Side-chain changes in a nanobody designed against a Budviciaceae lipoprotein-related protein

A phenylalanine on a beta strand was the lone aromatic residue of the site, set among small hydrophobic side chains and many serines and threonines. It belonged to the target, a lipoprotein-related protein from Budviciaceae.

The target sequence was: MHFLKVLSGAALAAALVGCSAADQAPTGPQVTGSVAYRERIALPKNANVTVTLADISRADAPARVLSSVTFPAKGKQVPFSFSLPYKPEQLVGAQTVSLFATISVDGKLLYTSTSVNEVLTNGSPAERNVLLERVQP

The starting binder, a nanobody, was: EVQLVESGGGVVQPGGSLRLSCAASGSISSFAIMYWYRQAAGIERELIATILSMGSAHYVDSVKGRFTISRDNSENTMYLQMNSLRAEDTGLYYCAARDDISGEFYFYWGQGTLVTVSS

A model of the two together, with the target as the first chain:
């Protein structure tokens, strides 16, 4: 006869009840992908990665930010995965939506995207791997 | 509020050259990235060239070897030297600038300058 043991570890998994953020995870569409650069240079551990989804359609108006995320590198190396939620209504009237990405340290730009990284508009996918260029040669 | 104003557009024959200017109302030294876009009639704007604050430049294939982007921080002006112009280069040319201030994203457009390449 085996006693079923109560796993206190399940209660500690329930301590992830701070998973209220997980319950708030967007169920709507997302733009996903990765950020990388080709240089074989490790990032400083205080580096920050920023990915921005923006509507740049209008020449006579500021770009409209649809979604943005910034996260620390924390000793990790490229590639960095990202997910940016957006709302379909944000695309109404949008003609060109693009991803922009940077890696910076203490406000100083180290790497940046320079190519067209169009997503969602003109048949472009909702997933894109963003290649960055080093700011200093 | 930064304003960008393009100039130097005009009518030119195939094989000719033009130099476009993008004058900023303030210092461009704070812009990490500046851009040239163009738009032909009935088509979306196309990114054609970028320049980083340290002078590194990038081009799409259709303009490589013919166009040169440069910036002069002392004059707060970016340039596009266009050589060996072709009919397909006809369009409205916009400059743009990106300023990634901490926690904020700014992207500024110019008004555009028209380039017409016709025989």

Numbering ran sequentially along each chain, not by an antibody scheme. All structures and outcomes were computed, and nothing was measured in a laboratory.

In the starting model that phenylalanine, target Phe100, met Arg98, Phe105 and Phe107 of the binder's CDR3 loop. CDR2 lay against target Thr114, Glu133 and Val135, and framework residues reached the target's loops. Each step altered the parent sequence, meaning the best design up to that point.

The first step, Ile33Leu in CDR1, was predicted to bind far worse. The isoleucine had only grazed target Ser113, yet with leucine the binder could not be placed reliably on the target. The two side chains are isomers, so shape was the likely cause: leucine branches one carbon farther from the backbone.

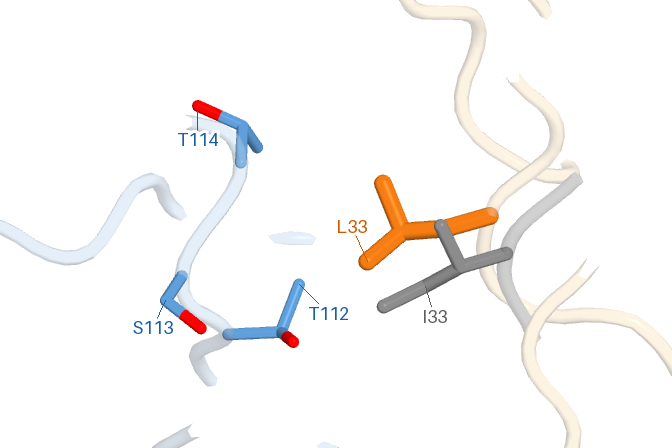
Ile33Leu is shown near target Thr112, Ser113 and Thr114, with the old side chain gray, the new one orange and target residues blue. In every panel, a dashed line is a polar contact in that particular model; the discussion ignores those that don't recur across predictions.

With Asp100Ser in CDR3, predicted binding was greatly reduced. The aspartate had made slight contact with target Thr102, and the variant had no dependable bound arrangement. Serine is shorter and uncharged, but so faint a contact did not explain so large a loss.

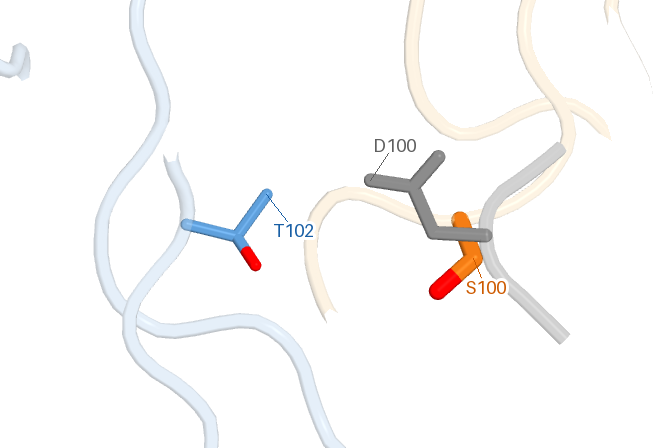
Asp100Ser is shown beside target Thr102, with the variant laid onto the parent's pose.

Tyr35Trp, in CDR1, was computed to be strongly unfavorable. The tyrosine had just brushed target Phe100, and with tryptophan the binder's position became uncertain. The larger double ring may not have fitted where CDR3 already gathered around that phenylalanine.

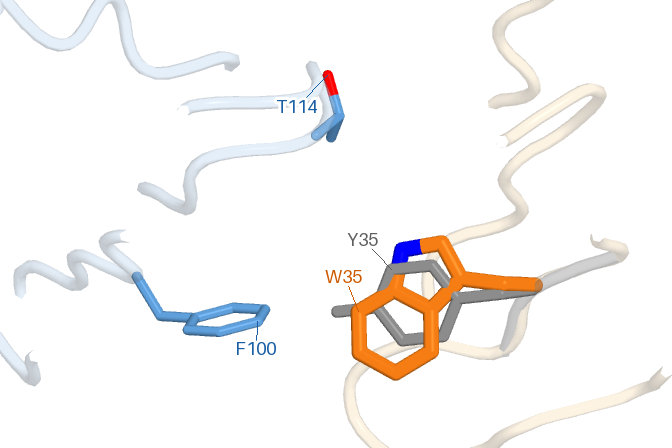
Tyr35Trp is overlaid on the parent's pose, near target Phe100 and Thr114.

Ile33Val, in CDR1, improved predicted binding. Where isoleucine had skimmed target Ser113, valine rested against target Thr112, and binder Leu52 and Met54 gained contacts with target Thr114 and Pro137, respectively. Valine keeps isoleucine's branch next to the backbone but is one carbon smaller. Taken with the leucine result, this suggested that a compact, beta-branched residue let the surfaces settle together. The change entered the parent sequence.

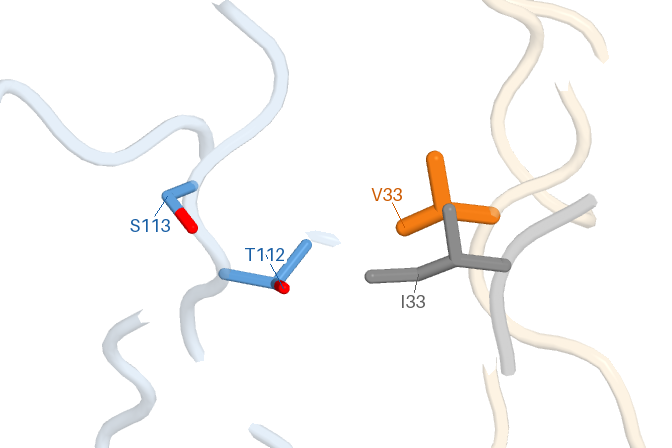
Ile33Val is shown with target Thr112 and Ser113.

The next variant, Arg98His in CDR3, was predicted to bind worse. Arginine had lain against target Phe100 while hydrogen bonding to target Thr112 and the backbone of Ser113. Histidine kept the ring contact but lost those bonds, probably for lack of reach. A new hydrogen bond from binder Thr50 to the backbone of target Thr114 did not make up the difference.

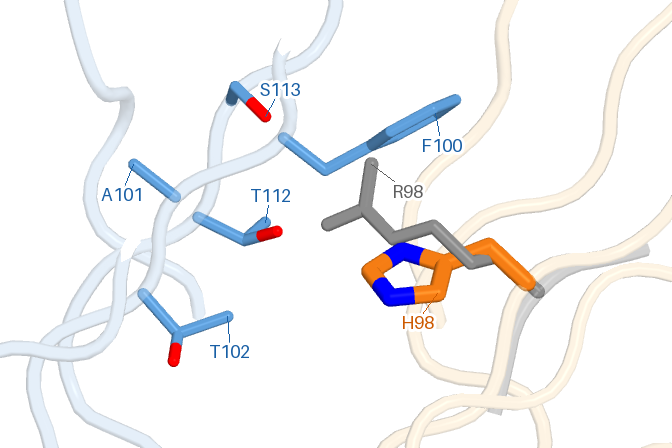
Arg98His is shown among target Phe100, Ala101, Thr102, Thr112 and Ser113.

Ser102Asp, also in CDR3, was computed to be favorable. The serine had made no lasting contact, and the aspartate lightly touched target Gly107. Elsewhere, binder Thr50 gained a hydrogen bond to the backbone of target Thr114, while binder Arg45 and Met54 lost their packing against target Ala59 and Pro137. These mixed shifts gave no clear reason for the gain. Asp102 joined Val33 in the parent sequence.

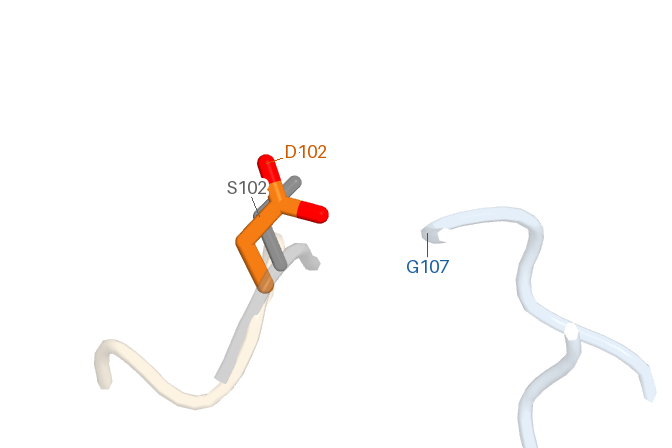
Ser102Asp is shown next to target Gly107.

Ser53Arg, in CDR2, reduced predicted binding. Serine had been in marginal contact with target Val135, whereas arginine found no steady partner. A long, charged side chain was plausibly a poor neighbor for that small hydrophobic residue.

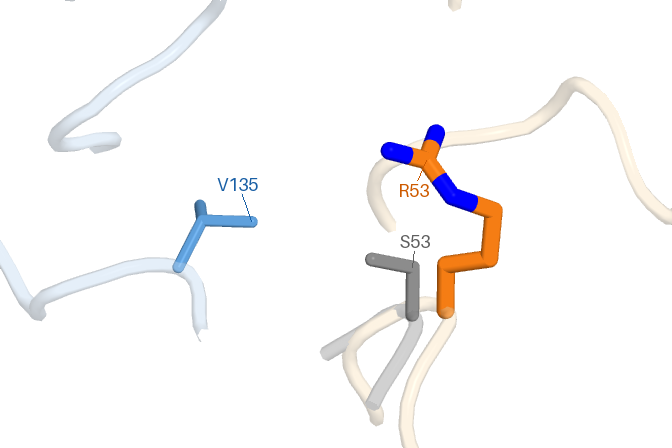
Ser53Arg is shown with target Val135.

The following step combined Ser53Val and His58Tyr in CDR2, and the variant was predicted to bind far better. Valine only grazed target Val135, as serine had, and tyrosine lay against target Thr114 and Glu133, as histidine had. The new contacts appeared in CDR3: binder Arg98 added hydrogen bonds to target Ser113 and the backbone of Ala101, and binder Ile101 met target Ser104. The more hydrophobic pair may have adjusted how the whole binder sat, but neither change was tried alone, so neither could take the credit. Both were carried into the parent sequence.

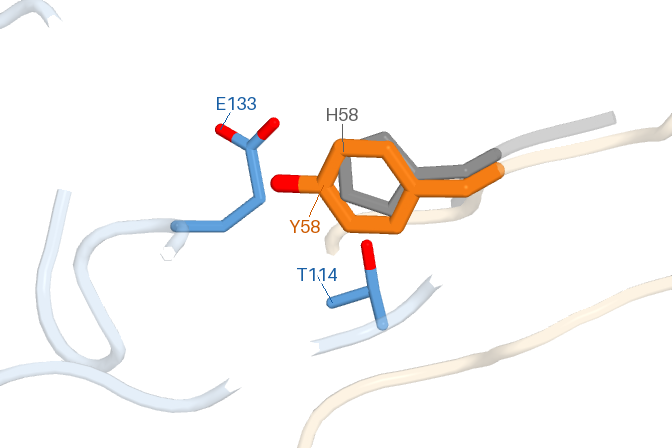
His58Tyr is shown with target Thr114 and Glu133.

When Asp100Gln and Gly103Leu were made together in CDR3, predicted binding fell sharply. In the parent sequence, the aspartate now sat against target Thr102, and the glycine skimmed target Thr50, Ser68 and Thr70. The variant yielded no trustworthy complex. Both changes added bulk close to the target's strands, and one removed a charge, but this step could not separate their effects.

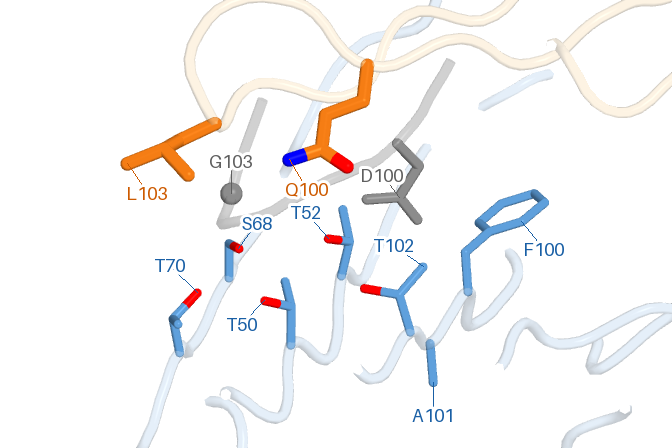
Asp100Gln and Gly103Leu are laid onto the parent's pose, near target residues including Thr50, Ser68, Thr70 and Thr102.

Asp100Ile, on its own, was computed to be highly unfavorable. The aspartate had packed against target Thr102, and with isoleucine the binder had no reliable placement. Since small, polar serine had also fared badly here, the carboxylate itself may have mattered, perhaps by holding CDR3 in shape.

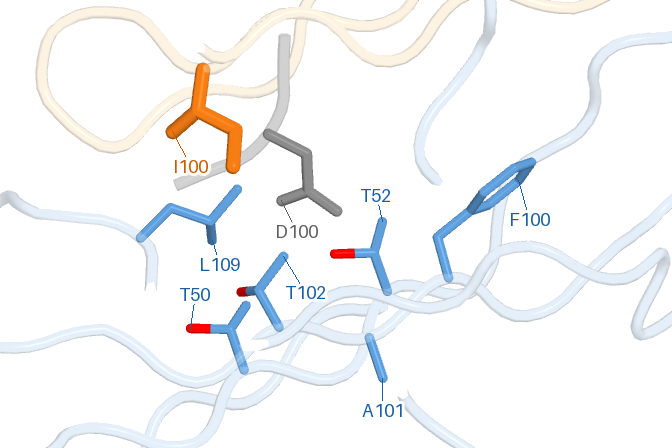
Asp100Ile is overlaid on the parent's pose, among target Thr50, Thr52, Phe100, Ala101, Thr102 and Leu109.

With Arg98Leu, the nanobody was predicted to bind much worse. Leucine still met target Phe100, and binder Phe107 gained a contact with target Ala63, but arginine's hydrogen bonds to target Ala101, Thr112 and Ser113 were gone. As with histidine, covering the ring was apparently not enough. Arginine offers both a long stem for packing and a tip that donates hydrogen bonds to hydroxyl and backbone oxygens.

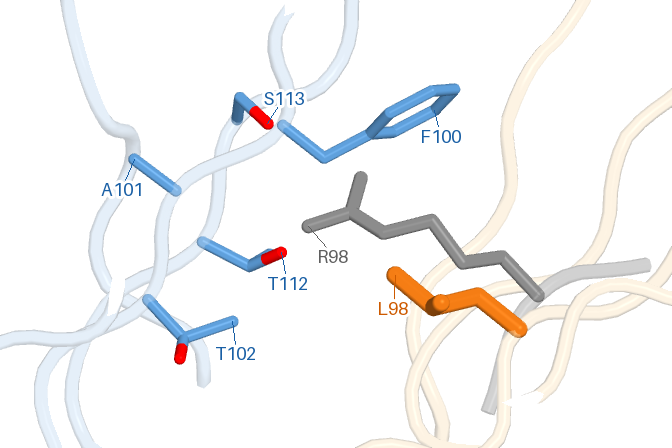
Arg98Leu is shown with target Phe100, Ala101, Thr102, Thr112 and Ser113.

Pairing Asp100Val with Ile101Leu in CDR3 greatly reduced predicted binding. The aspartate had rested on target Thr102 and the isoleucine on target Ser104, Gly107, Lys108 and Leu109, whereas the variant could not be positioned with any certainty. Given the earlier steps, losing the aspartate could have been sufficient, so the effect of the leucine remained unknown.

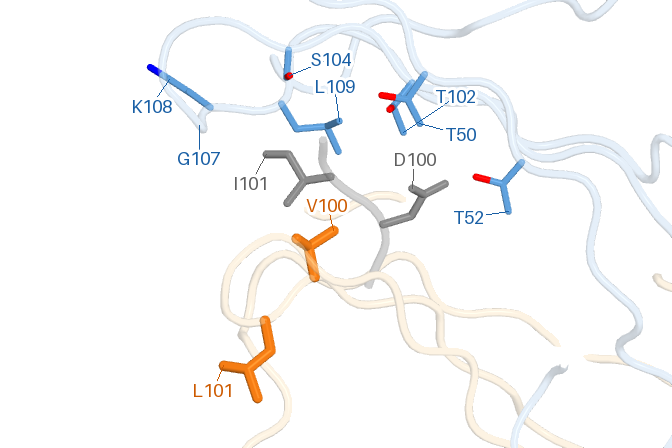
Asp100Val and Ile101Leu are laid onto the parent's pose, near target residues including Thr102, Ser104, Gly107, Lys108 and Leu109.

Asp100Arg with Asp102Lys, a double charge reversal in CDR3, was computed to be very unfavorable. In the parent sequence, binder Asp100 lay against target Thr102, and binder Asp102 by now hydrogen bonded to target Asn48 and Ser104. Neither replacement kept a steady contact, and binder Arg98 lost its bond to the backbone of target Ala101. Binder Tyr37 gained packing against target Val116, and binder Phe107 gained packing and a backbone hydrogen bond with target Ala63, suggesting a shifted pose. Long, positive side chains probably could not stand in for short hydrogen-bond acceptors.

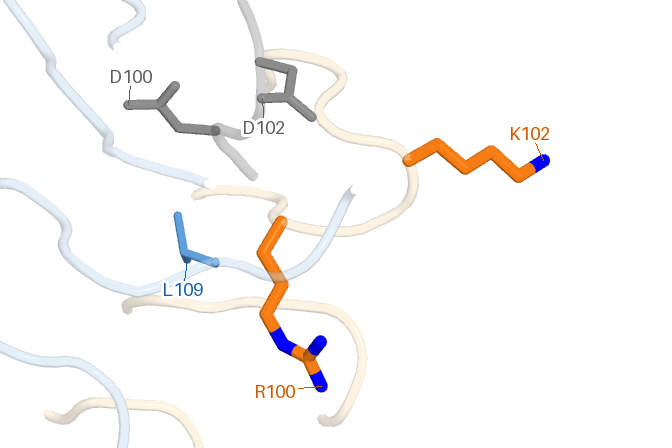
Asp100Arg and Asp102Lys are shown near target Leu109, with the parent binder laid onto the variant's pose.

Predicted binding was reduced by Tyr58Lys in CDR2. Tyrosine had covered both target Thr114 and Glu133. Lysine stayed against the glutamate and formed a salt bridge with it, but left the threonine. Binder Arg98 also lost its bond to the backbone of target Ala101, and binder Ile101 its packing against target Ser104 and Gly107. A broad ring seemed to be worth more here than a charge pair, which must compete with water.

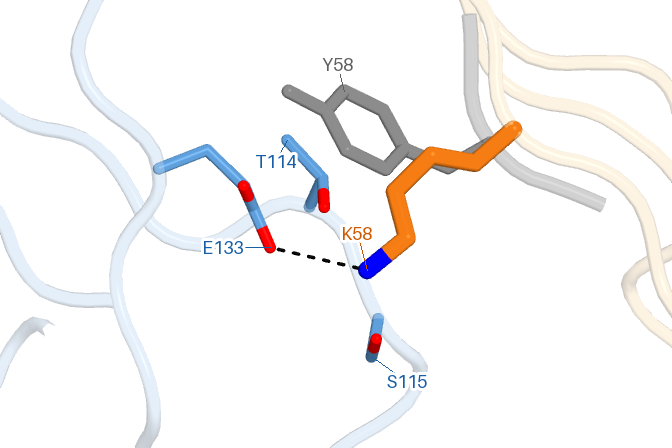
Tyr58Lys is shown with target Thr114, Ser115 and Glu133.

Gly103Leu, made alone in CDR3, was predicted to bind far worse. Glycine had lightly touched target Thr50, Ser68 and Thr70, while leucine held no stable contact. Binder Arg98 lost hydrogen bonds to target Ala101 and Ser113, and binder Ile101 came away from target Ser104, although binder Phe107 gained target Ala63. The loop probably needed glycine's small size or backbone flexibility to lie close to the strands.

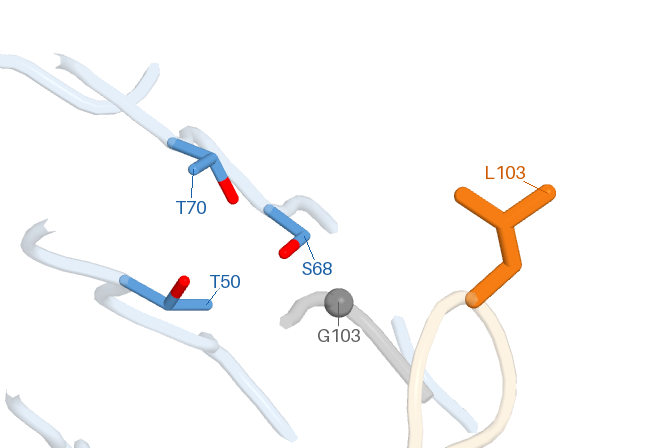
Gly103Leu is shown with target Thr50, Ser68 and Thr70.

The best design of the series carried Ile33Val, Ser53Val, His58Tyr and Ser102Asp. It was predicted to bind far better than the start, and its interface was modelled with confidence.

Its sequence was: EVQLVESGGGVVQPGGSLRLSCAASGSISSFAVMYWYRQAAGIERELIATILVMGSAYYVDSVKGRFTISRDNSENTMYLQMNSLRAEDTGLYYCAARDDIDGEFYFYWGQGTLVTVSS

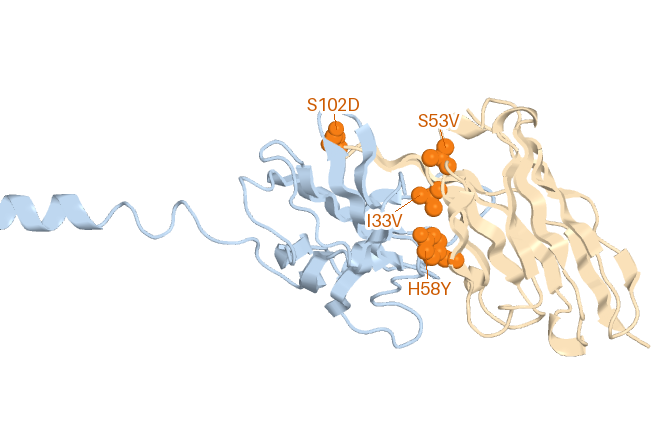
The whole final complex is shown with the target pale blue, the binder pale orange and the side chains that differ from the start as orange spheres.

At the center of this site, the predictions favored a binder that covered target Phe100 and also satisfied the polar groups beside it. Binder Arg98 did both. Binder Phe105, Phe107 and Trp109 spread aromatic packing across target Phe100, Ala54, Val65, Ile56 and Ala59, although those binder positions were never varied. The rest of CDR3 did best with aspartate at 100, aspartate at 102 facing target Asn48 and Ser104, and glycine at 103, with binder Ile101 lying against target Gly107 through Leu109.

Around that center, the predictions favored a compact valine at binder position 33 against target Thr112, and valine at 53 together with tyrosine at 58, whose ring spanned target Thr114 and Glu133. They disfavored leucine at binder positions 33 and 103, tryptophan at 35, long positive side chains at 53 and 58, and every replacement tried for binder Arg98 or Asp100.